Client: The target is bacterial ribosome-binding factor A: MKSFPRADRIGSSIQRGVSEILRKGLGDPRLDMATITGVKVSRDLGVAYVYYVIPGDTAGRAAAAAGFKSAEGFIKRSLAGMLKMKYMPDIRFRYDESFAYGQSIDTVLRELQTEKDDVPDSGRPPEDD

The starting minibinder is: SDEEDARDWHLVNLFFILLFYYLRQRGLRLTEDEIRRLFRRFLRRNGIRYSPEVQRSFDKFIRFLEANQ

This is the structural model for those sequences.
């Protein structure tokens, strides 16, 4: 994969900026648990895909998508002020479909297995898979 | 530092999201106390201080579970 240092730097800046906006809070409970997992900026720097995850079922994910849609103007305006960019790429939010199935799950499994070793009895999830 | 706090906030959120999907996938429920013990262990292993912001993230997750279970 070829490196695009300017697009990568802009993506990192957008990720930090959006994460800070979410950390401060938007006053929208649909987004309270949303977390940015990555940003990919197109080669022409015209579009930034902002990947996020949130806990929830289909309805909760639809609500988060609606929340980001409602907030996108505010987020884009806030980013422009924070990053001092003359031309802001179009910001598009995408749910990160791969996040819950990758190696990230290993962290949770290790914490649960350690808890099982420390707790001799009930309330422990079975080790399967 | 504020940069370290933002990183910690980010890691904490990821931990809770992964825990949520793990529990859902297994059909498992944990008590608040069990979740707190797992969370404290996670914080220790990652060098994350149990700051007021981190405590608020825990409280948000517990409220989320109560509302969605």
């Amino acid at each position: 994969m070829k490196s695009f240092p300017r697009a990568d730097r802009i993506g990192s800046s957008i990720q930090r900026g959006v994460s800070e906006i979410l950390r401060k809070g938007l006053g929208d409970p649909r987004l309270d648990m949303a977390t940015i997992t990555g940003v990919k900026v197109s080669r022409d720097l015209g579009v930034a895909y902002v990947y996020y995850v949130i806990p929830g079922d289909t309805a909760g994910r639809a609500a988060a998508a609606a929340g980001f849609k409602s907030a996108e103007g505010f987020i884009k305006r806030s980013l422009a002020g924070m990053l001092k960019m003359k031309y802001m790429p179009d910001i598009r939010f995408r749910y990160d479909e791969s996040f819950a199935y990758g190696q990230s799950i290993d962290t949770v499994l290790r914490e649960l297995q350690t808890e099982k070793d420390d707790v001799p009895d009930s309330g422990r999830p079975p080790e399967d898979d | 530092s504020d940069e370290e706090d933002a990183r910690d906030w980010h890691l904490v959120n990821l931990f809770f999201i992964l825990l949520f999907y793990y529990l859902r996938q297994r059909g498992l429920r944990l008590t608040e106390d069990e979740i707190r013990r797992l969370f404290r262990r996670f914080l220790r292993r990652n060098g994350i201080r149990y700051s007021p912001e981190v405590q608020r993230s825990f409280d948000k997750f517990i409220r989320f579970l109560e509302a969605n279970q």

Consultant: All structures and binding outcomes here are computed predictions, not laboratory measurements.

Client: What about changing the binder's E to L at position 34, R to E at 37 and F to Y at 42?

Consultant: In the binder's second helix, E34 has no lasting contact, R37 forms a salt bridge with target E115, and F42 grazes target E111. Predicted affinity is far lower than for the starting design, our reference. No reliable pose emerges; placing an acid near E115 may contribute.

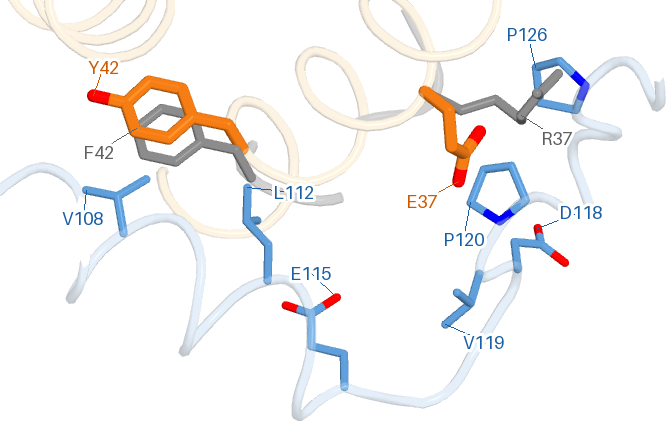
Substitutions R to E at 37 and F to Y at 42 near target L112 and E115, with old side chains gray, new ones orange and target residues blue. These views use one predicted model apiece and draw its polar contacts as dashes; some don't hold up in repeat predictions, and the text doesn't count them.

Client: And R to N at position 37 alone?

Consultant: This replaces the same partner of target E115, and the modelled interaction gets weaker. N37 makes no steady contact, probably lacking arginine's reach and charge.

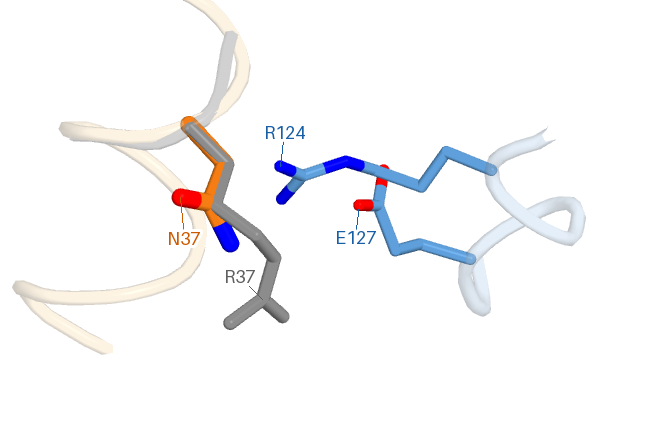
R to N at 37, with target R124 and E127.

Client: D to Q at position 2?

Consultant: Binder D2 pairs with target R23 but sits near the like-charged E20. Predicted affinity is essentially unchanged. Q2 only brushes R23, so lost attraction and relieved repulsion may cancel.

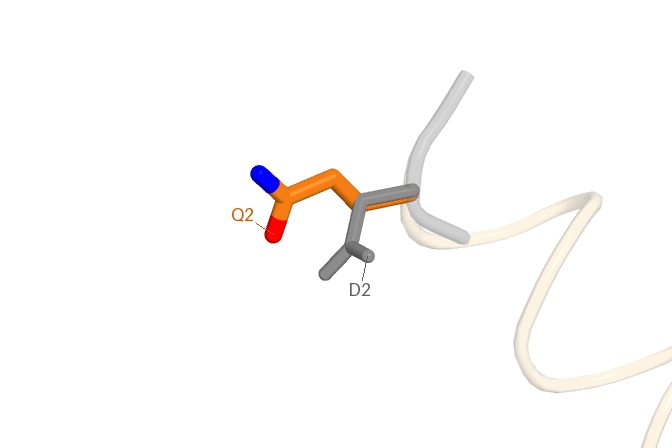
D to Q at 2, with no target residue close enough to draw.

Client: L to Q at position 14, F to M at 15 and L to F at 19?

Consultant: In the binder's first helix, L14 rests against target T35 and F99, while F15 and L19 skim target E111 and V108, respectively. The mutant is computed to be strongly unfavorable. Its placement is uncertain; polar glutamine may suit F99 poorly, but no substitution is isolated.

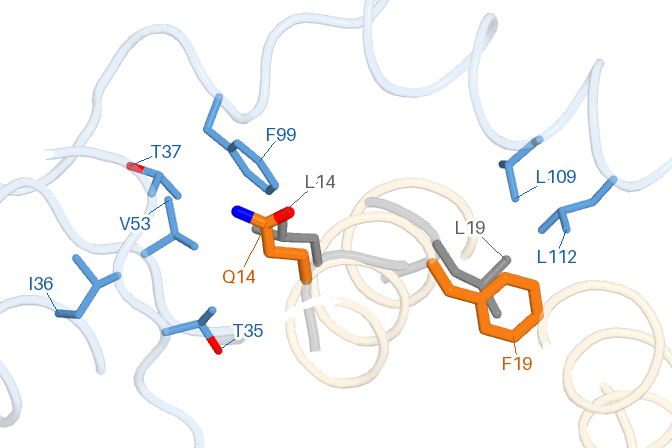
L to Q at 14 and L to F at 19, with target T35, F99 and L109.

Client: N to D at position 13, L to T at 14 and Y to W at 22?

Consultant: Binder N13 hydrogen-bonds to target T35, which L14 also touches, and Y22 lies against target V108, L109 and L112. The modelled interaction gets much weaker. Without a dependable pose, I can only suspect that disturbing both patches is too much.

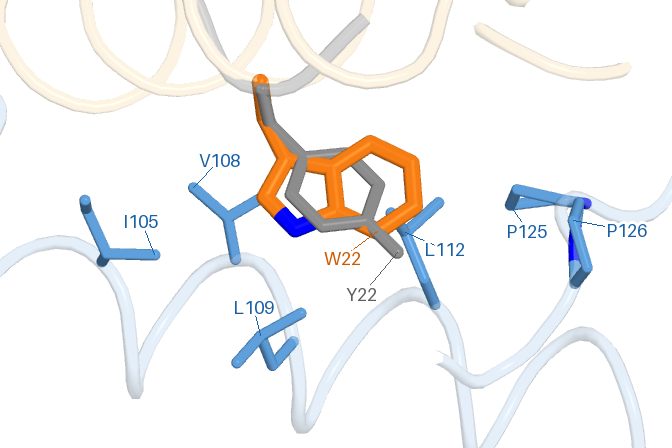
Y to W at 22, overlaid on the reference pose near target V108, L109 and L112.

Client: R to K at position 41?

Consultant: Binder R41 touches target T114 and bridges to E115. Predicted affinity is lower. The binder shifts, with K41 meeting target L112 and pairing with D117 instead. Positive charge alone apparently cannot reproduce arginine's geometry.

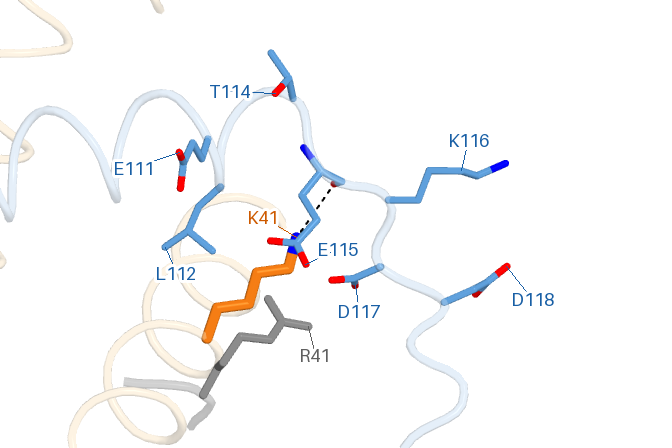
R to K at 41, with target L112, E115 and D117.

Client: I to M at position 17, R to E at 26 and E to S at 34?

Consultant: Binder I17 nestles against target V53, I54 and P55, R26 pairs with target D129, and E34 has no steady partner. This combination is computed to be very unfavorable, with no trustworthy pose. Altered packing or charge reversal could be responsible.

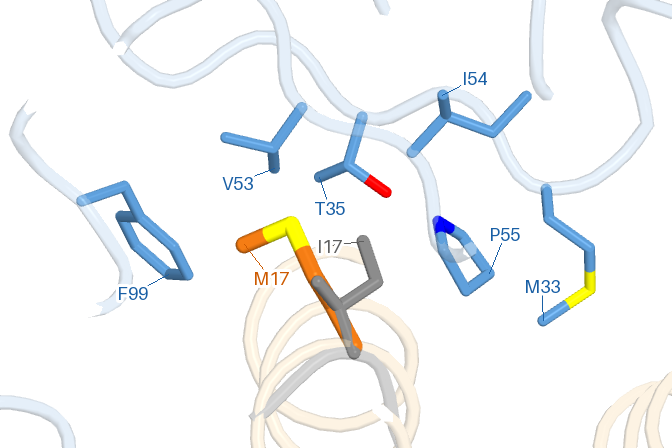
I to M at 17, overlaid on the reference pose near target V53, I54 and P55.

Client: I to W at position 17, L to T at 30 and E to R at 53?

Consultant: Besides I17's packing, the binder's loop residue L30 grazes target L112, and its third-helix E53 pairs with target R23. Predicted affinity is far lower. The pose is unresolved; tryptophan may crowd the site, and arginine may repel R23.

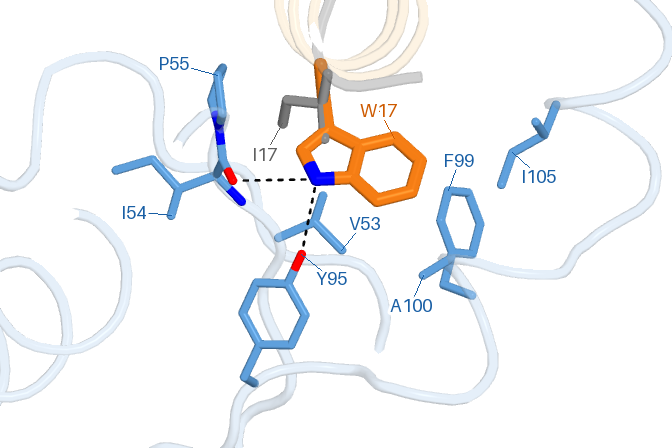
I to W at 17, with target V53, I54, P55 and F99.

Client: L to S at position 18?

Consultant: L18, in the binder's first helix, leans on target F99. The modelled interaction gets much stronger, and this mutant becomes the reference. The pose shifts: S18 sits against target Y101 and I105, and binder F15 also gains I105. The smaller side chain probably lets that target helix settle closer.

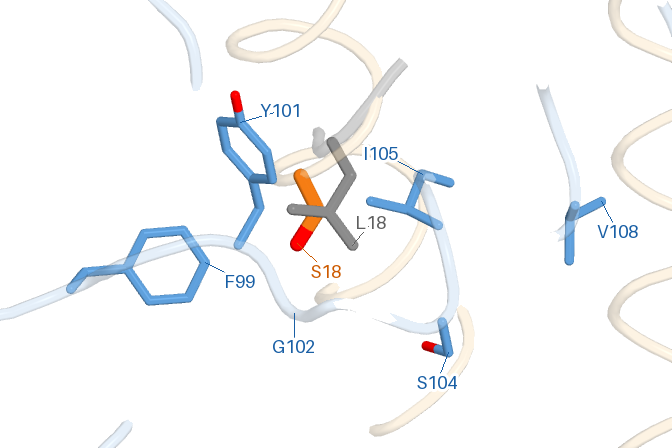
L to S at 18, with target F99, Y101 and I105.

Client: R to H at position 26?

Consultant: Binder R26 now merely brushes target Y101. Predicted affinity holds level, so the reference stays. H26 has no lasting contact, and binder R37 regains target E115. Position 26 seems peripheral in this pose.

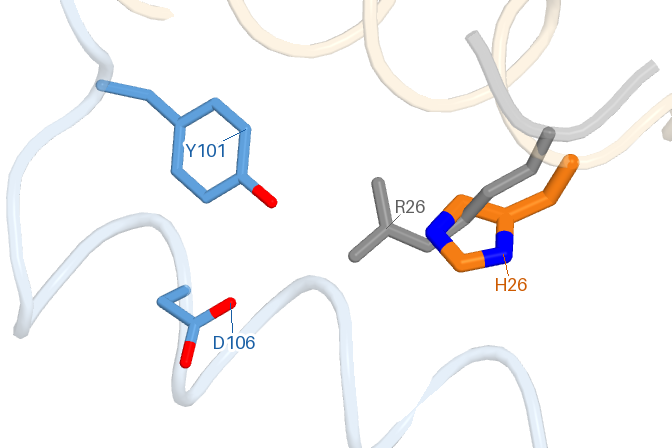
R to H at 26, with target Y101 and D106.

Client: L to Y at position 14, Y to W at 21 and E to L at 34?

Consultant: Binder L14 covers target T35 and F99, Y21 hydrogen-bonds to target Y95 and the I54 and G56 backbone, and E34 remains unengaged. The modelled interaction gets far weaker. No convincing pose remains, perhaps because the larger rings do not fit.

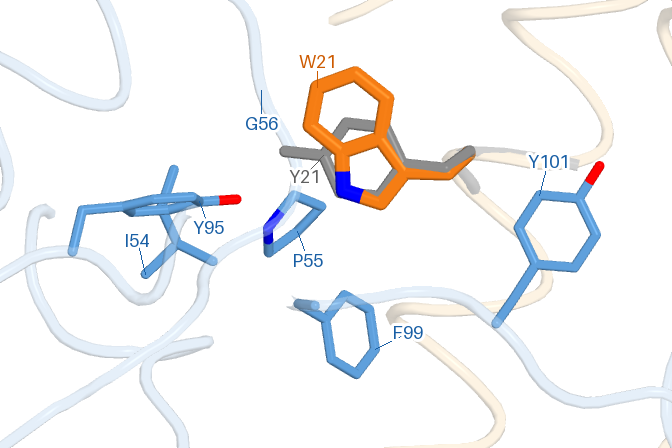
Y to W at 21, overlaid on the reference pose near target I54, G56 and Y95.

Client: Y to H at position 22?

Consultant: Binder Y22 contacts target Y101 and L109. The substitution is computed to be neutral and is not kept. H22 retains L109 and hydrogen-bonds to target D106, while binder H10 gains target T35, plausibly offsetting the lost packing.

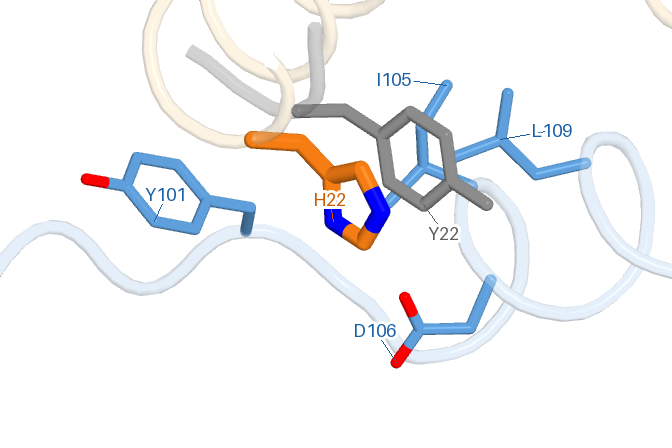
Y to H at 22, with target Y101, D106 and L109.

Client: F to Y at position 20, R to Y at 37 and L to M at 38?

Consultant: Binder F20 lies over target P55 and G56, R37 currently lacks a partner, and L38 touches target L109 and L112. Predicted affinity barely moves, leaving the reference in place. Y20 keeps those contacts, Y37 stays free and M38 retains L109, so enough packing apparently survives.

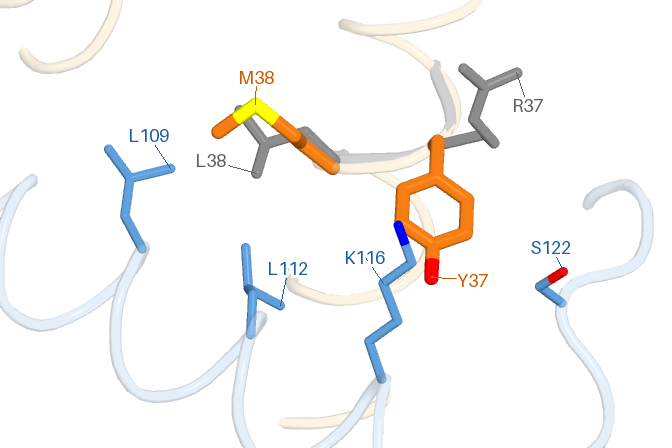
R to Y at 37 and L to M at 38, with target L109 and L112.

Client: D to V at position 2, L to I at 19 and R to H at 41?

Consultant: Binder D2 pairs with target R23, L19 skims target I105 and L109, and R41 touches target V108 while bridging to E115. Predicted affinity is much lower. V2 and I19 make only glancing contacts; H41 meets target V108 and L112 and hydrogen-bonds to E111. The salt bridges vanish, as does binder N13's bond to target T35, which together may explain the drop.

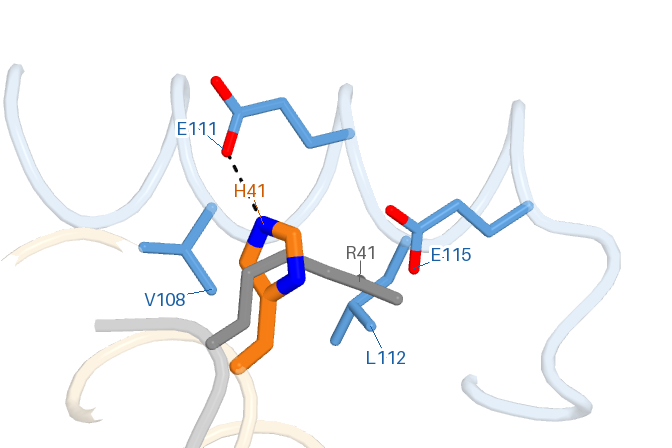
R to H at 41, with target V108, E111, L112 and E115.

Client: A to L at position 6, N to Q at 13 and R to P at 49?

Consultant: Binder A6 scarcely reaches target E20 and R23, N13 bonds to target T35, and R49, in a binder loop, has no steady contact. The mutant is computed to be favorable and becomes the reference. L6 fits against target R16, S19 and R23, and Q13 hydrogen-bonds to the target backbone at D32 and A34. Binder W9 and H10 gain T35, though D2 loses its salt bridge. Longer reach at 6 and 13 may help, but credit cannot be divided.

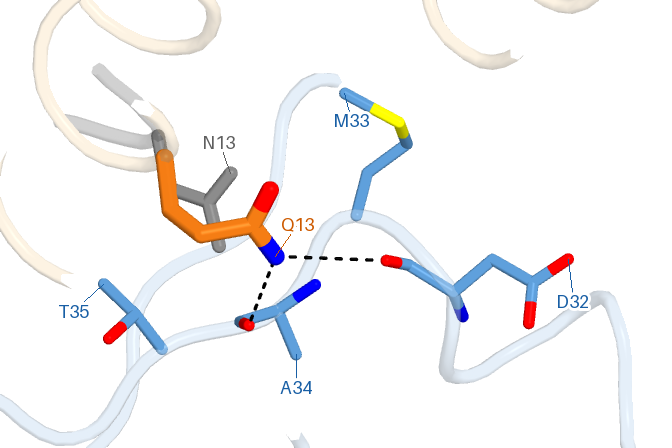
N to Q at 13, with target D32, A34 and T35.

Client: F to W at position 20?

Consultant: Binder F20 still covers target P55 and G56. The modelled interaction stays about the same, and the reference stands. W20 touches the same residues, suggesting that any of these aromatic faces suits the proline.

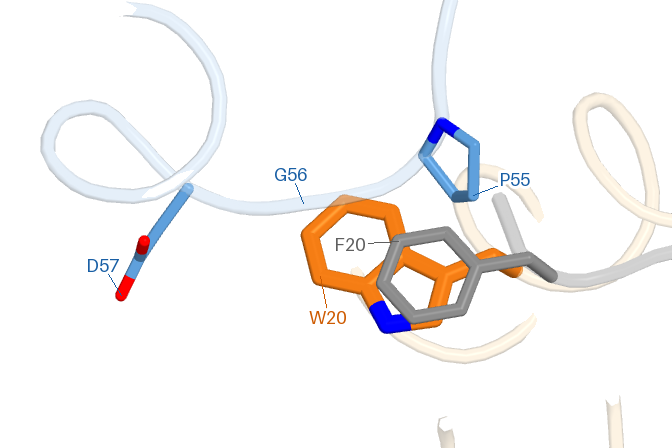
F to W at 20, with target P55, G56 and D57.

Client: I to V at position 17, Y to F at 21 and L to I at 38?

Consultant: Binder I17 contacts target V53 through P55 and F99; Y21 hydrogen-bonds to target I54, G56, R61 and Y95; L38 meets target V108, L109 and L112. Predicted affinity is similar, so the mutant is not kept. V17 preserves its contacts, I38 loses V108, and F21 keeps only P55. Binder R41 gains a bridge to target E115, which might compensate, but the contacts do not fully explain this tolerance.

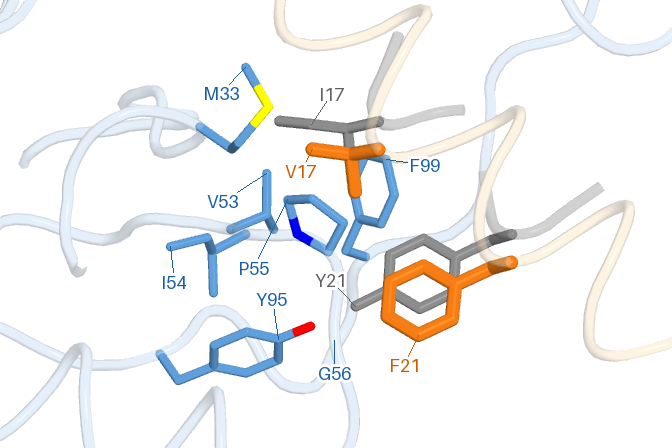
I to V at 17 and Y to F at 21, with target V53, P55 and Y95.

Client: Which design comes out best?

Consultant: The one with A to L at 6, N to Q at 13, L to S at 18 and R to P at 49. Its interface is confidently modelled, and predicted affinity is far higher than at the start: SDEEDLRDWHLVQLFFISLFYYLRQRGLRLTEDEIRRLFRRFLRRNGIPYSPEVQRSFDKFIRFLEANQ

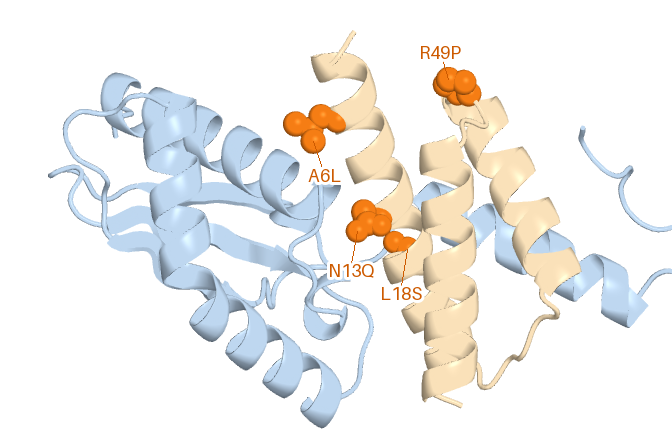
The final complex, with the target pale blue, the binder pale orange and substituted side chains as orange spheres.

Client: What does this target want from a binder?

Consultant: The predictions favor an interface carried by the binder's first helix, most clearly with small serine rather than leucine at 18, facing target Y101 and I105. They favor leucine at 6 and glutamine at 13, seen only together with proline at 49. Moderate aliphatic side chains at 14 and 17 appear to suit target F99, and aromatics at 20 and 21 suit target P55. Binder position 22 accepts tyrosine or histidine, and 38 accepts several hydrophobic residues against target L109.

They argue against replacing binder R41 or, in the starting pose, R37. Bulkier rings at 14, 17 or 21, polar residues at 14 and reversed charges at salt bridges also look risky, although that evidence comes only from combined substitutions.